Interviewer: This site on a bacterial L,D-transpeptidase mixes greasy and aromatic side chains with charges and exposed backbone. A binder has to cover the nonpolar parts while finding partners for the polar groups it takes away from water. Ours is a nanobody, and both chains are numbered sequentially.

The target sequence is: MGFLKDVIDKSYSKRVLFVNKKDQRLRLISQGKVYGEFYVTTARSGQTTISCDCKVGGKFRNIVLRGISRSYAKPVSYWIETTKYSYLFGVHDASWRKNFGTHRFLEDGSLGCINMHLKDIITVYNFVSPGDWFIIR

The starting nanobody is: DVQLQESGGGLVQAGGSLRLSCAASGSTGGIEYMGWWRQAPGKEREFVARISVLGFEMLADSVKGRFTISIDSAENTLALQMNRLKPEDTAVYYCFARTDRTYWGQGTQVTVSS

Folding the sequences together gives this model.
Amino acid sequence: MGFLKDVIDKSYSKRVLFVNKKDQRLRLISQGKVYGEFYVTTARSGQTTISCDCKVGGKFRNIVLRGISRSYAKPVSYWIETTKYSYLFGVHDASWRKNFGTHRFLEDGSLGCINMHLKDIITVYNFVSPGDWFIIR
Amino acid sequence: DVQLQESGGGLVQAGGSLRLSCAASGSTGGIEYMGWWRQAPGKEREFVARISVLGFEMLADSVKGRFTISIDSAENTLALQMNRLKPEDTAVYYCFARTDRTYWGQGTQVTVSS
């Protein structure tokens, strides 16, 4: 299975961070070439990882994520967001998760964020800059 | 347009507390999240904390357990409660609000003496 032609075409203007929810992969693309392919875990059944043809927004290191009740806190080492919907989700490392990129994500996936292994998100974080393409399908 | 006014900065001894406030006015209905960045002398701006309209919070790991971010819905005011302050927290603290663009306050000085 190759990439959609429009995603490859975008890679000639800016770097592309492409998340494909169907195969649970994140791909880094530039100048028509794939520079990396990584496992992700997206939202479980009953939750949504939003699809969008967006841009890379903010990049953050060493943050803590908290829900409304403040009874739960998740420290993450890397956070990457789109210019839209950043109040809903982001891409981050997930130290609590042992396996990524499996079909089991529908049962044990996230609540909306895109989870990656720490070693992989380091590469993604260093590859992309604000304004690069961030495509989620 | 959104206008932001910070208050509550000042001088405090290490171990002490301060509460910063940021009042939002103008076209506030489009705000997706509000928060704080800080800038120490000679350093680049540093993310501190933000909270979304849905209640989702992000905090820099360096302030976890010491700083609490909240919105006072009665006053339409963002607050940052800063406890157990350290000299390293000395900075100008800038309130921000995000709509389709980012709006910034003029900043309030926090100085923590040892």

How do they meet?

Designer: Every structure and outcome here is computed, with no experiment behind it. Most contacts come from the binder's CDR2 loop and nearby framework. Binder residues 57, 59 and 61 pair their backbone with the target's Arg66, Val64 and Asn62, while CDR1 reaches a target loop carrying Ser86 and Tyr87.

Interviewer: What does the first step, M58R, do?

Designer: It comes out far behind in the prediction. The binder's Met58, in CDR2, lies against the target's Phe60, Ile63, Leu65 and Trp79. With arginine, no reliable binding arrangement emerges, probably because those nonpolar neighbors offer little to compensate a buried charge.

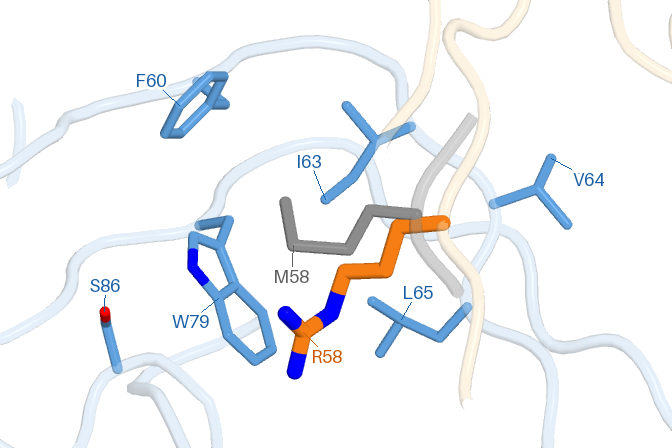
M58R overlaid on the earlier pose near target Phe60, Ile63, Leu65 and Trp79, with the old side chain gray, the new one orange and target residues blue. Throughout, dashed lines are the polar contacts of just the one model drawn; a bond that most other predictions lack is treated as absent in the text.

Interviewer: And F56G+R98G?

Designer: The prediction puts that pair far behind, with no dependable placement. Binder Phe56, in CDR2, rests on target Leu65, Arg66 and Trp79, whereas Arg98, in CDR3, only grazes target Thr83. Losing the ring looks the likelier cause, but this step cannot separate the swaps.

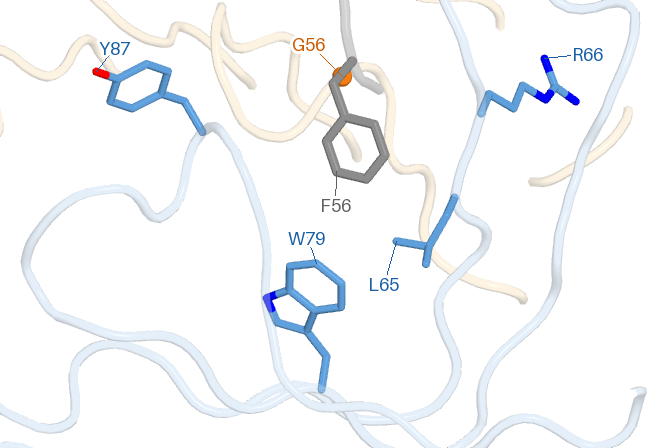
F56G overlaid on the earlier pose near target Leu65, Arg66, Trp79 and Tyr87.

Interviewer: How does L54K fare?

Designer: It comes out ahead in the prediction and becomes the working design. In CDR2, Leu54 leans on target Tyr87, while the new lysine merely brushes target Ile68. Binder Ser52 also leaves Tyr87, and binder Asp61 gains contact with target Val64. Lysine may suit a partly exposed position, but the contacts don't clearly explain the gain.

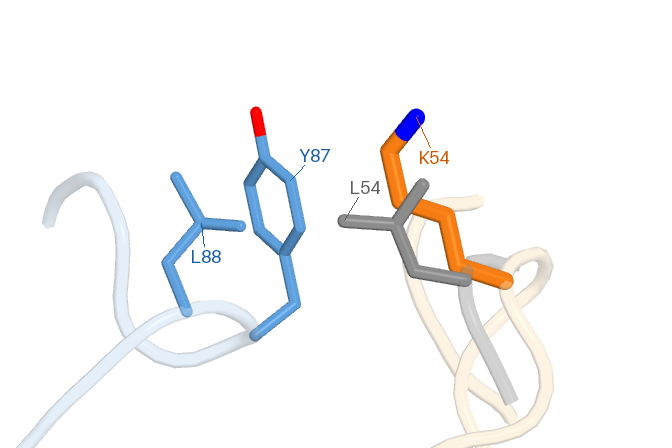
L54K beside target Tyr87 and Leu88.

Interviewer: What about F56Q on that design?

Designer: That falls far behind in the prediction. In the working design the binder's Phe56 lies against target Gly67, and with glutamine the nanobody has no convincing pose. A flexible polar amide is presumably a poor substitute for a broad, flat ring.

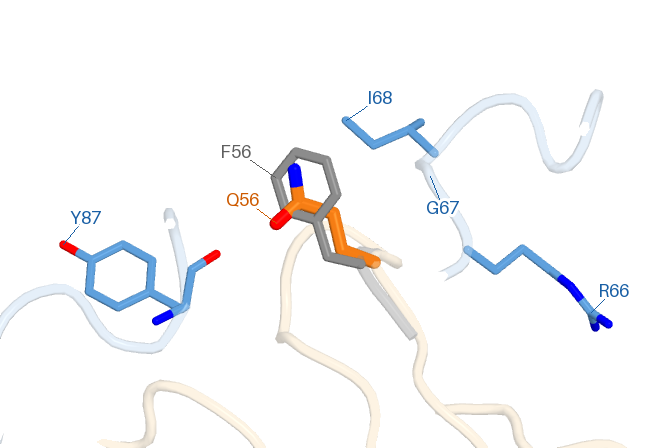
F56Q overlaid on the earlier pose near target Arg66, Gly67, Ile68 and Tyr87.

Interviewer: Where does G55S land?

Designer: Ahead in the prediction, so it joins L54K in the working design. Gly55, in CDR2, only skims target residues 66 to 68. Serine hydrogen-bonds to the backbone of target Tyr87 and touches Leu88. Binder Tyr33 and Phe56 now reach Tyr87 too, and Phe56 meets Leu88, although binder Asp61 gives up target Val64. The small polar residue seems to seat CDR2 against that target loop.

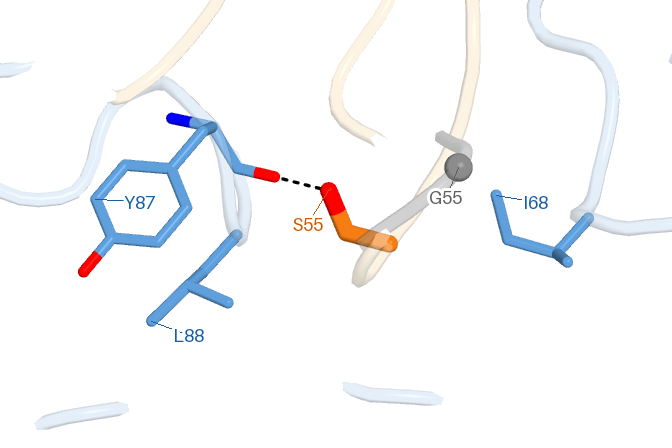
G55S near target Ile68, Tyr87 and Leu88, with the old binder overlaid on the new pose.

Interviewer: What happens with Y33I+F56M?

Designer: The pair comes out far behind in the prediction. Binder Tyr33, in CDR1, hydrogen-bonds to target Ser86 and rests on Tyr87, while binder Phe56 now contacts target Leu65, Trp79, Tyr87 and Leu88. With both rings gone, no trustworthy complex forms, and either swap could be responsible.

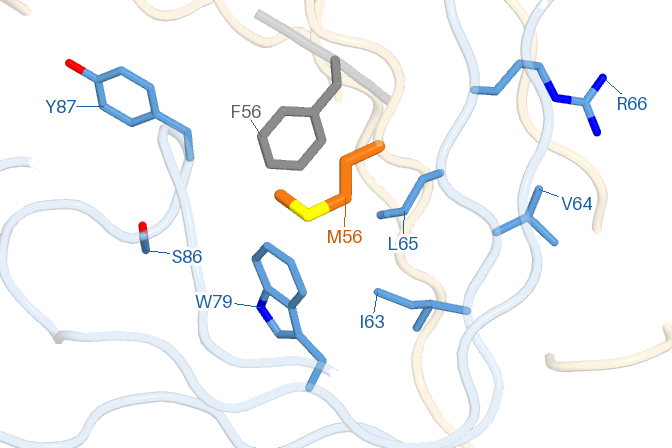
F56M near target Leu65, Arg66, Trp79 and Tyr87.

Interviewer: And F56L by itself?

Designer: Again far behind in the prediction, without a reliable pose. Leucine keeps the binder's position 56 nonpolar, but it is shorter and branched. It probably cannot span from target Leu65 and Trp79 to Tyr87 and Leu88 as the ring does.

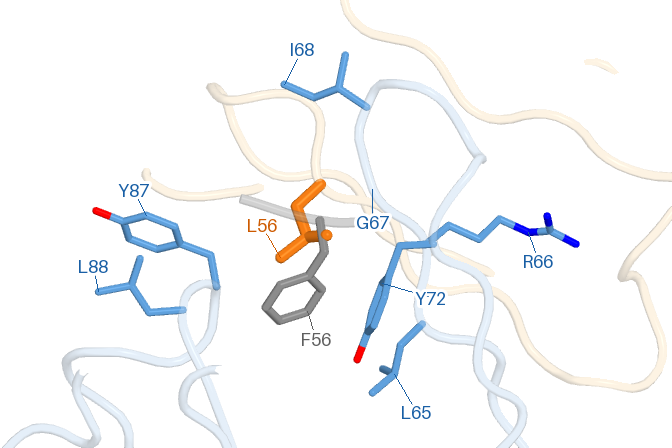
F56L near target Leu65, Arg66, Tyr87 and Leu88.

Interviewer: What does F56H give?

Designer: Histidine also ends up far behind in the prediction, and its placement is uncertain. It offers a flat ring, but a smaller one with polar nitrogens. That suggests the target's leucines and aromatics want size and nonpolar character as well as flatness.

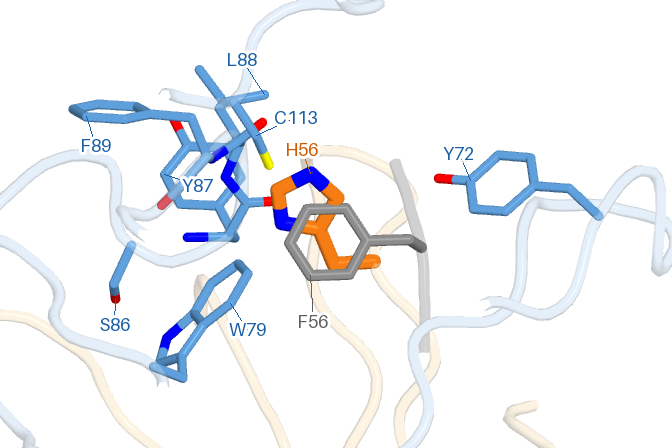
F56H overlaid on the earlier pose near target Trp79, Tyr87, Leu88 and Phe89.

Interviewer: How about K54L+S55I?

Designer: In the prediction, this step trails far behind. Either residue at binder position 54 just grazes target Ile68. Ile55 loses serine's hydrogen bond to the target Tyr87 backbone, but pairs its own backbone with Ile68 and touches Tyr87 and Leu88. Binder Ile51 gains contact with Ile68, and binder Ser52 touches Tyr87 and bonds to its backbone. Those added contacts don't explain the drop, and both swaps overwrite earlier gains, so neither can be singled out.

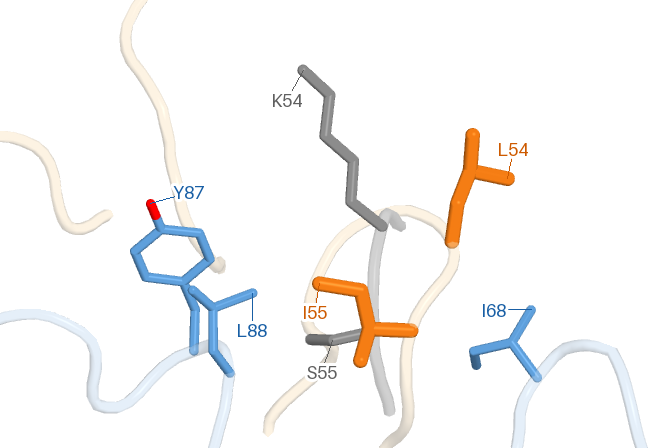
K54L+S55I near target Ile68, Tyr87 and Leu88.

Interviewer: What comes of L59Y?

Designer: It comes out far behind in the prediction. Like leucine, tyrosine at this CDR2 position keeps the backbone bond to target Val64 and contact with Arg66. The losses lie elsewhere: binder Tyr33 and Ser55 lose their hydrogen bonds, and framework Trp37 leaves target Phe60, with only binder Ser52 gaining a contact, on target Tyr87. The bulkier ring may shift the whole nanobody.

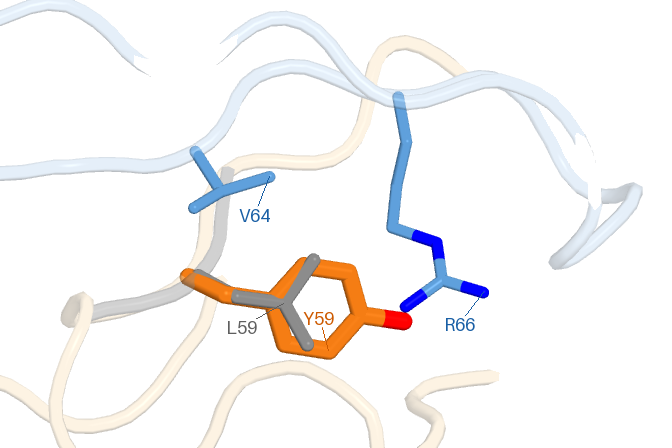
L59Y beside target Val64 and Arg66.

Interviewer: And M58L?

Designer: The prediction places it behind, though less severely than arginine. The binder's Leu58 still contacts target Ile63, Leu65 and Trp79, but misses Phe60. The patch seems to accept a nonpolar side chain while preferring methionine's longer, unbranched reach.

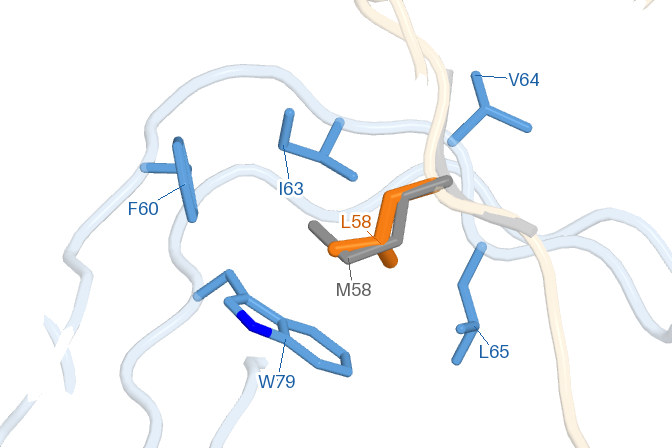
M58L among target Phe60, Ile63, Leu65 and Trp79.

Interviewer: What does F56M do alone?

Designer: It finishes far behind in the prediction. Binder Met56 holds on to target Trp79 but loses Leu65, Tyr87 and Leu88, so a slim chain apparently cannot cover what the ring covers. It does retain a pose, which hints that Y33I adds harm of its own in the earlier pair.

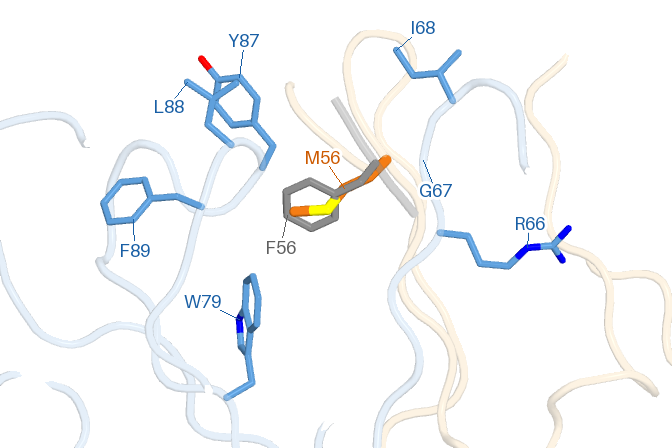
F56M near target Trp79, Tyr87 and Leu88.

Interviewer: How does S52E turn out?

Designer: Far behind in the prediction, with no credible docking. Binder Ser52, in CDR2, has only glancing contact with target Ile68 and Tyr87. Light contact need not mean spare room: glutamate may crowd the loop or put a charge where nothing balances it.

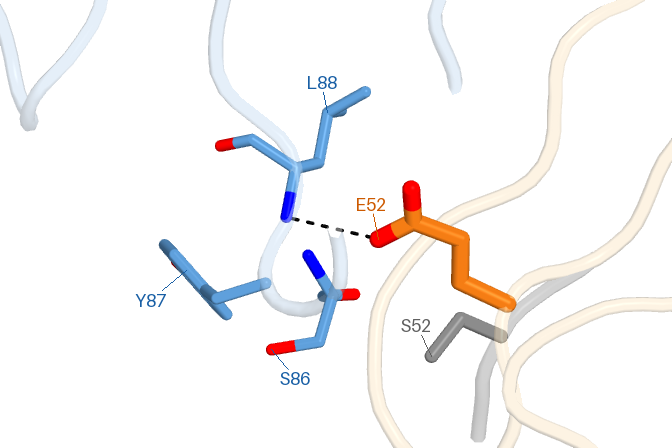
S52E near target Ser86, Tyr87 and Leu88.

Interviewer: What about Y33F+S55N?

Designer: Together they come out far behind in the prediction. Binder Phe33 stays on target Tyr87 but, lacking the hydroxyl, loses the bond to Ser86. Binder Asn55 gives up serine's hold on target Tyr87 and Leu88 and only brushes Gly67 and Ile68. Binder Phe56 likewise trades Tyr87 and Leu88 for Arg66. The grip on that target loop appears to loosen, though each swap's share is unknown.

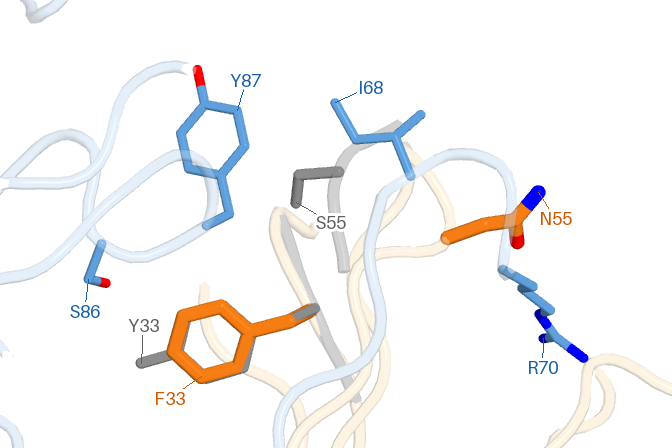
Y33F+S55N near target Ile68, Ser86 and Tyr87, with the old binder overlaid on the new pose.

Interviewer: And Y33F+F56N?

Designer: The prediction leaves this pair far behind too, and yields no dependable pose. It removes the binder hydroxyl that bonds to target Ser86 and puts a small amide where Phe56 meets the target's leucines and aromatics. The other swaps at 56 suggest that asparagine could be enough, but it isn't isolated here.

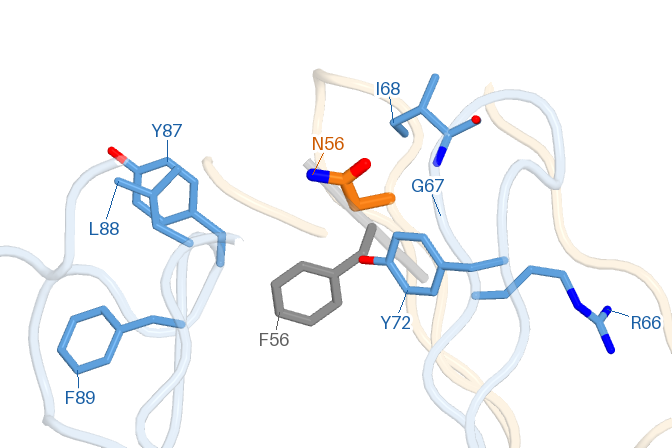
F56N overlaid on the earlier pose near target Arg66, Tyr87, Leu88 and Phe89.

Interviewer: Where does Y33R+L59I stand?

Designer: It comes out far behind in the prediction. Binder Arg33 still hydrogen-bonds to target Ser86 but loses contact with Tyr87. Binder Ile59 keeps the backbone bond to target Val64 while leaving Arg66, and binder Ile51 and Ser52 pick up target Ile68 and Tyr87, respectively. Losing the aromatic contact is a plausible cost, but the two swaps are confounded.

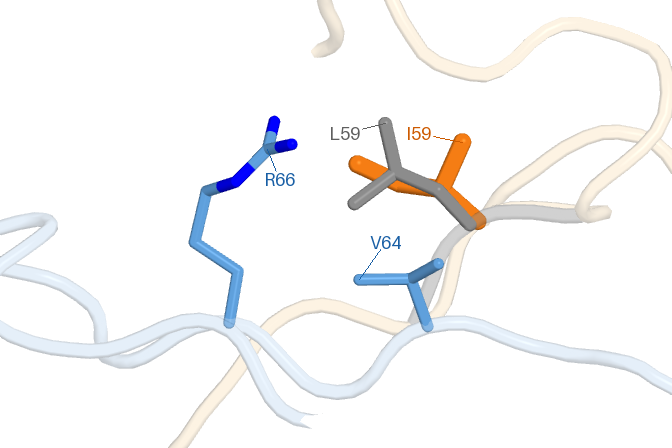
L59I beside target Val64 and Arg66.

Interviewer: What does L59T+R98K do?

Designer: This pair comes out ahead in the prediction, and both swaps enter the working design. Binder Thr59 preserves the backbone bond to target Val64 and drops the contact with Arg66. In CDR3, Lys98 hydrogen-bonds to the backbone of target Thr83, as Arg98 does in the preceding design. No new contact accounts for the gain, and neither swap can claim it alone. It does suggest that position 59 can do without touching Arg66.

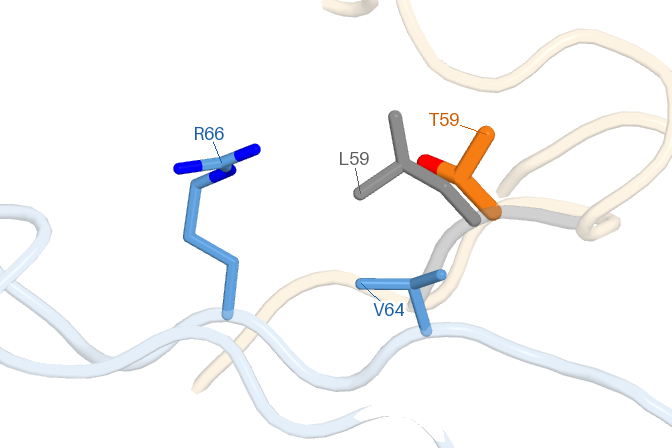
L59T beside target Val64 and Arg66.

Interviewer: And G29S+V53T?

Designer: That comes out about level in the prediction, so the working design stays. Binder position 29, in CDR1, has no lasting target contact either way, and position 53, in CDR2, only skims target Ile68 as valine or threonine. Modest changes at the fringe seem to be tolerated.

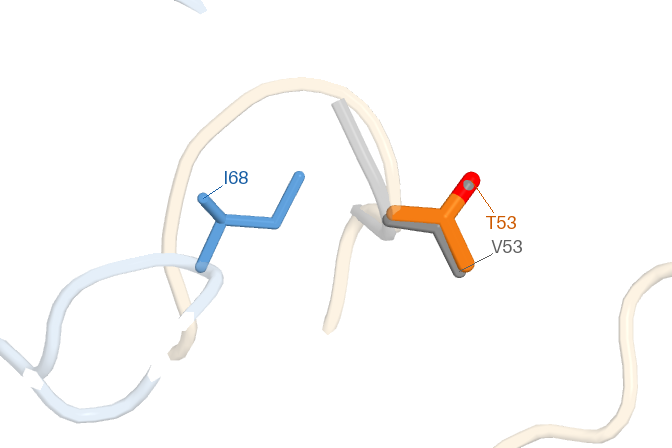
V53T beside target Ile68.

Interviewer: Which design is best overall?

Designer: The one carrying L54K+G55S+L59T+R98K. It comes out far ahead of the start in the prediction, with a confidently modelled interface.

Its sequence is: DVQLQESGGGLVQAGGSLRLSCAASGSTGGIEYMGWWRQAPGKEREFVARISVKSFEMTADSVKGRFTISIDSAENTLALQMNRLKPEDTAVYYCFAKTDRTYWGQGTQVTVSS

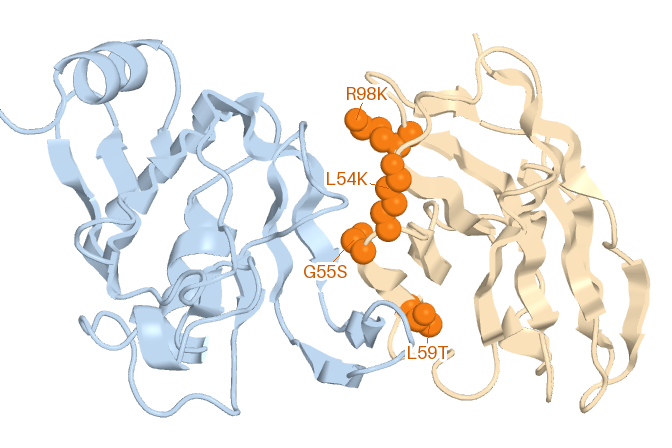
The whole final complex, with the target pale blue, the binder pale orange and side chains that differ from the start as orange spheres.

Interviewer: So what does this target want from a binder?

Designer: The predictions favor a nonpolar core in CDR2. Phenylalanine at binder position 56 spans target Leu65, Trp79, Tyr87 and Leu88, and methionine at 58 reaches target Phe60, Ile63, Leu65 and Trp79. The binder's framework Trp37 and Phe47 help cover Phe60.

Around that core, they favor serine at 55 to engage the target Tyr87 backbone, lysine over leucine at 54, and, as a pair, threonine at 59 with lysine at 98. Tyr33 offers both a hydrogen bond and an aromatic contact, though it is never swapped alone. The best model also keeps the backbone pairing at binder positions 57, 59 and 61, and salt bridges from binder Arg50 to target Glu81 and from binder Glu57 to target Arg66 and Arg70, although no step tests those charges.

The predictions argue against smaller, more flexible or polar substitutes for Phe56, a charged or shorter side chain at 58, glutamate at 52 and a bulky ring at 59.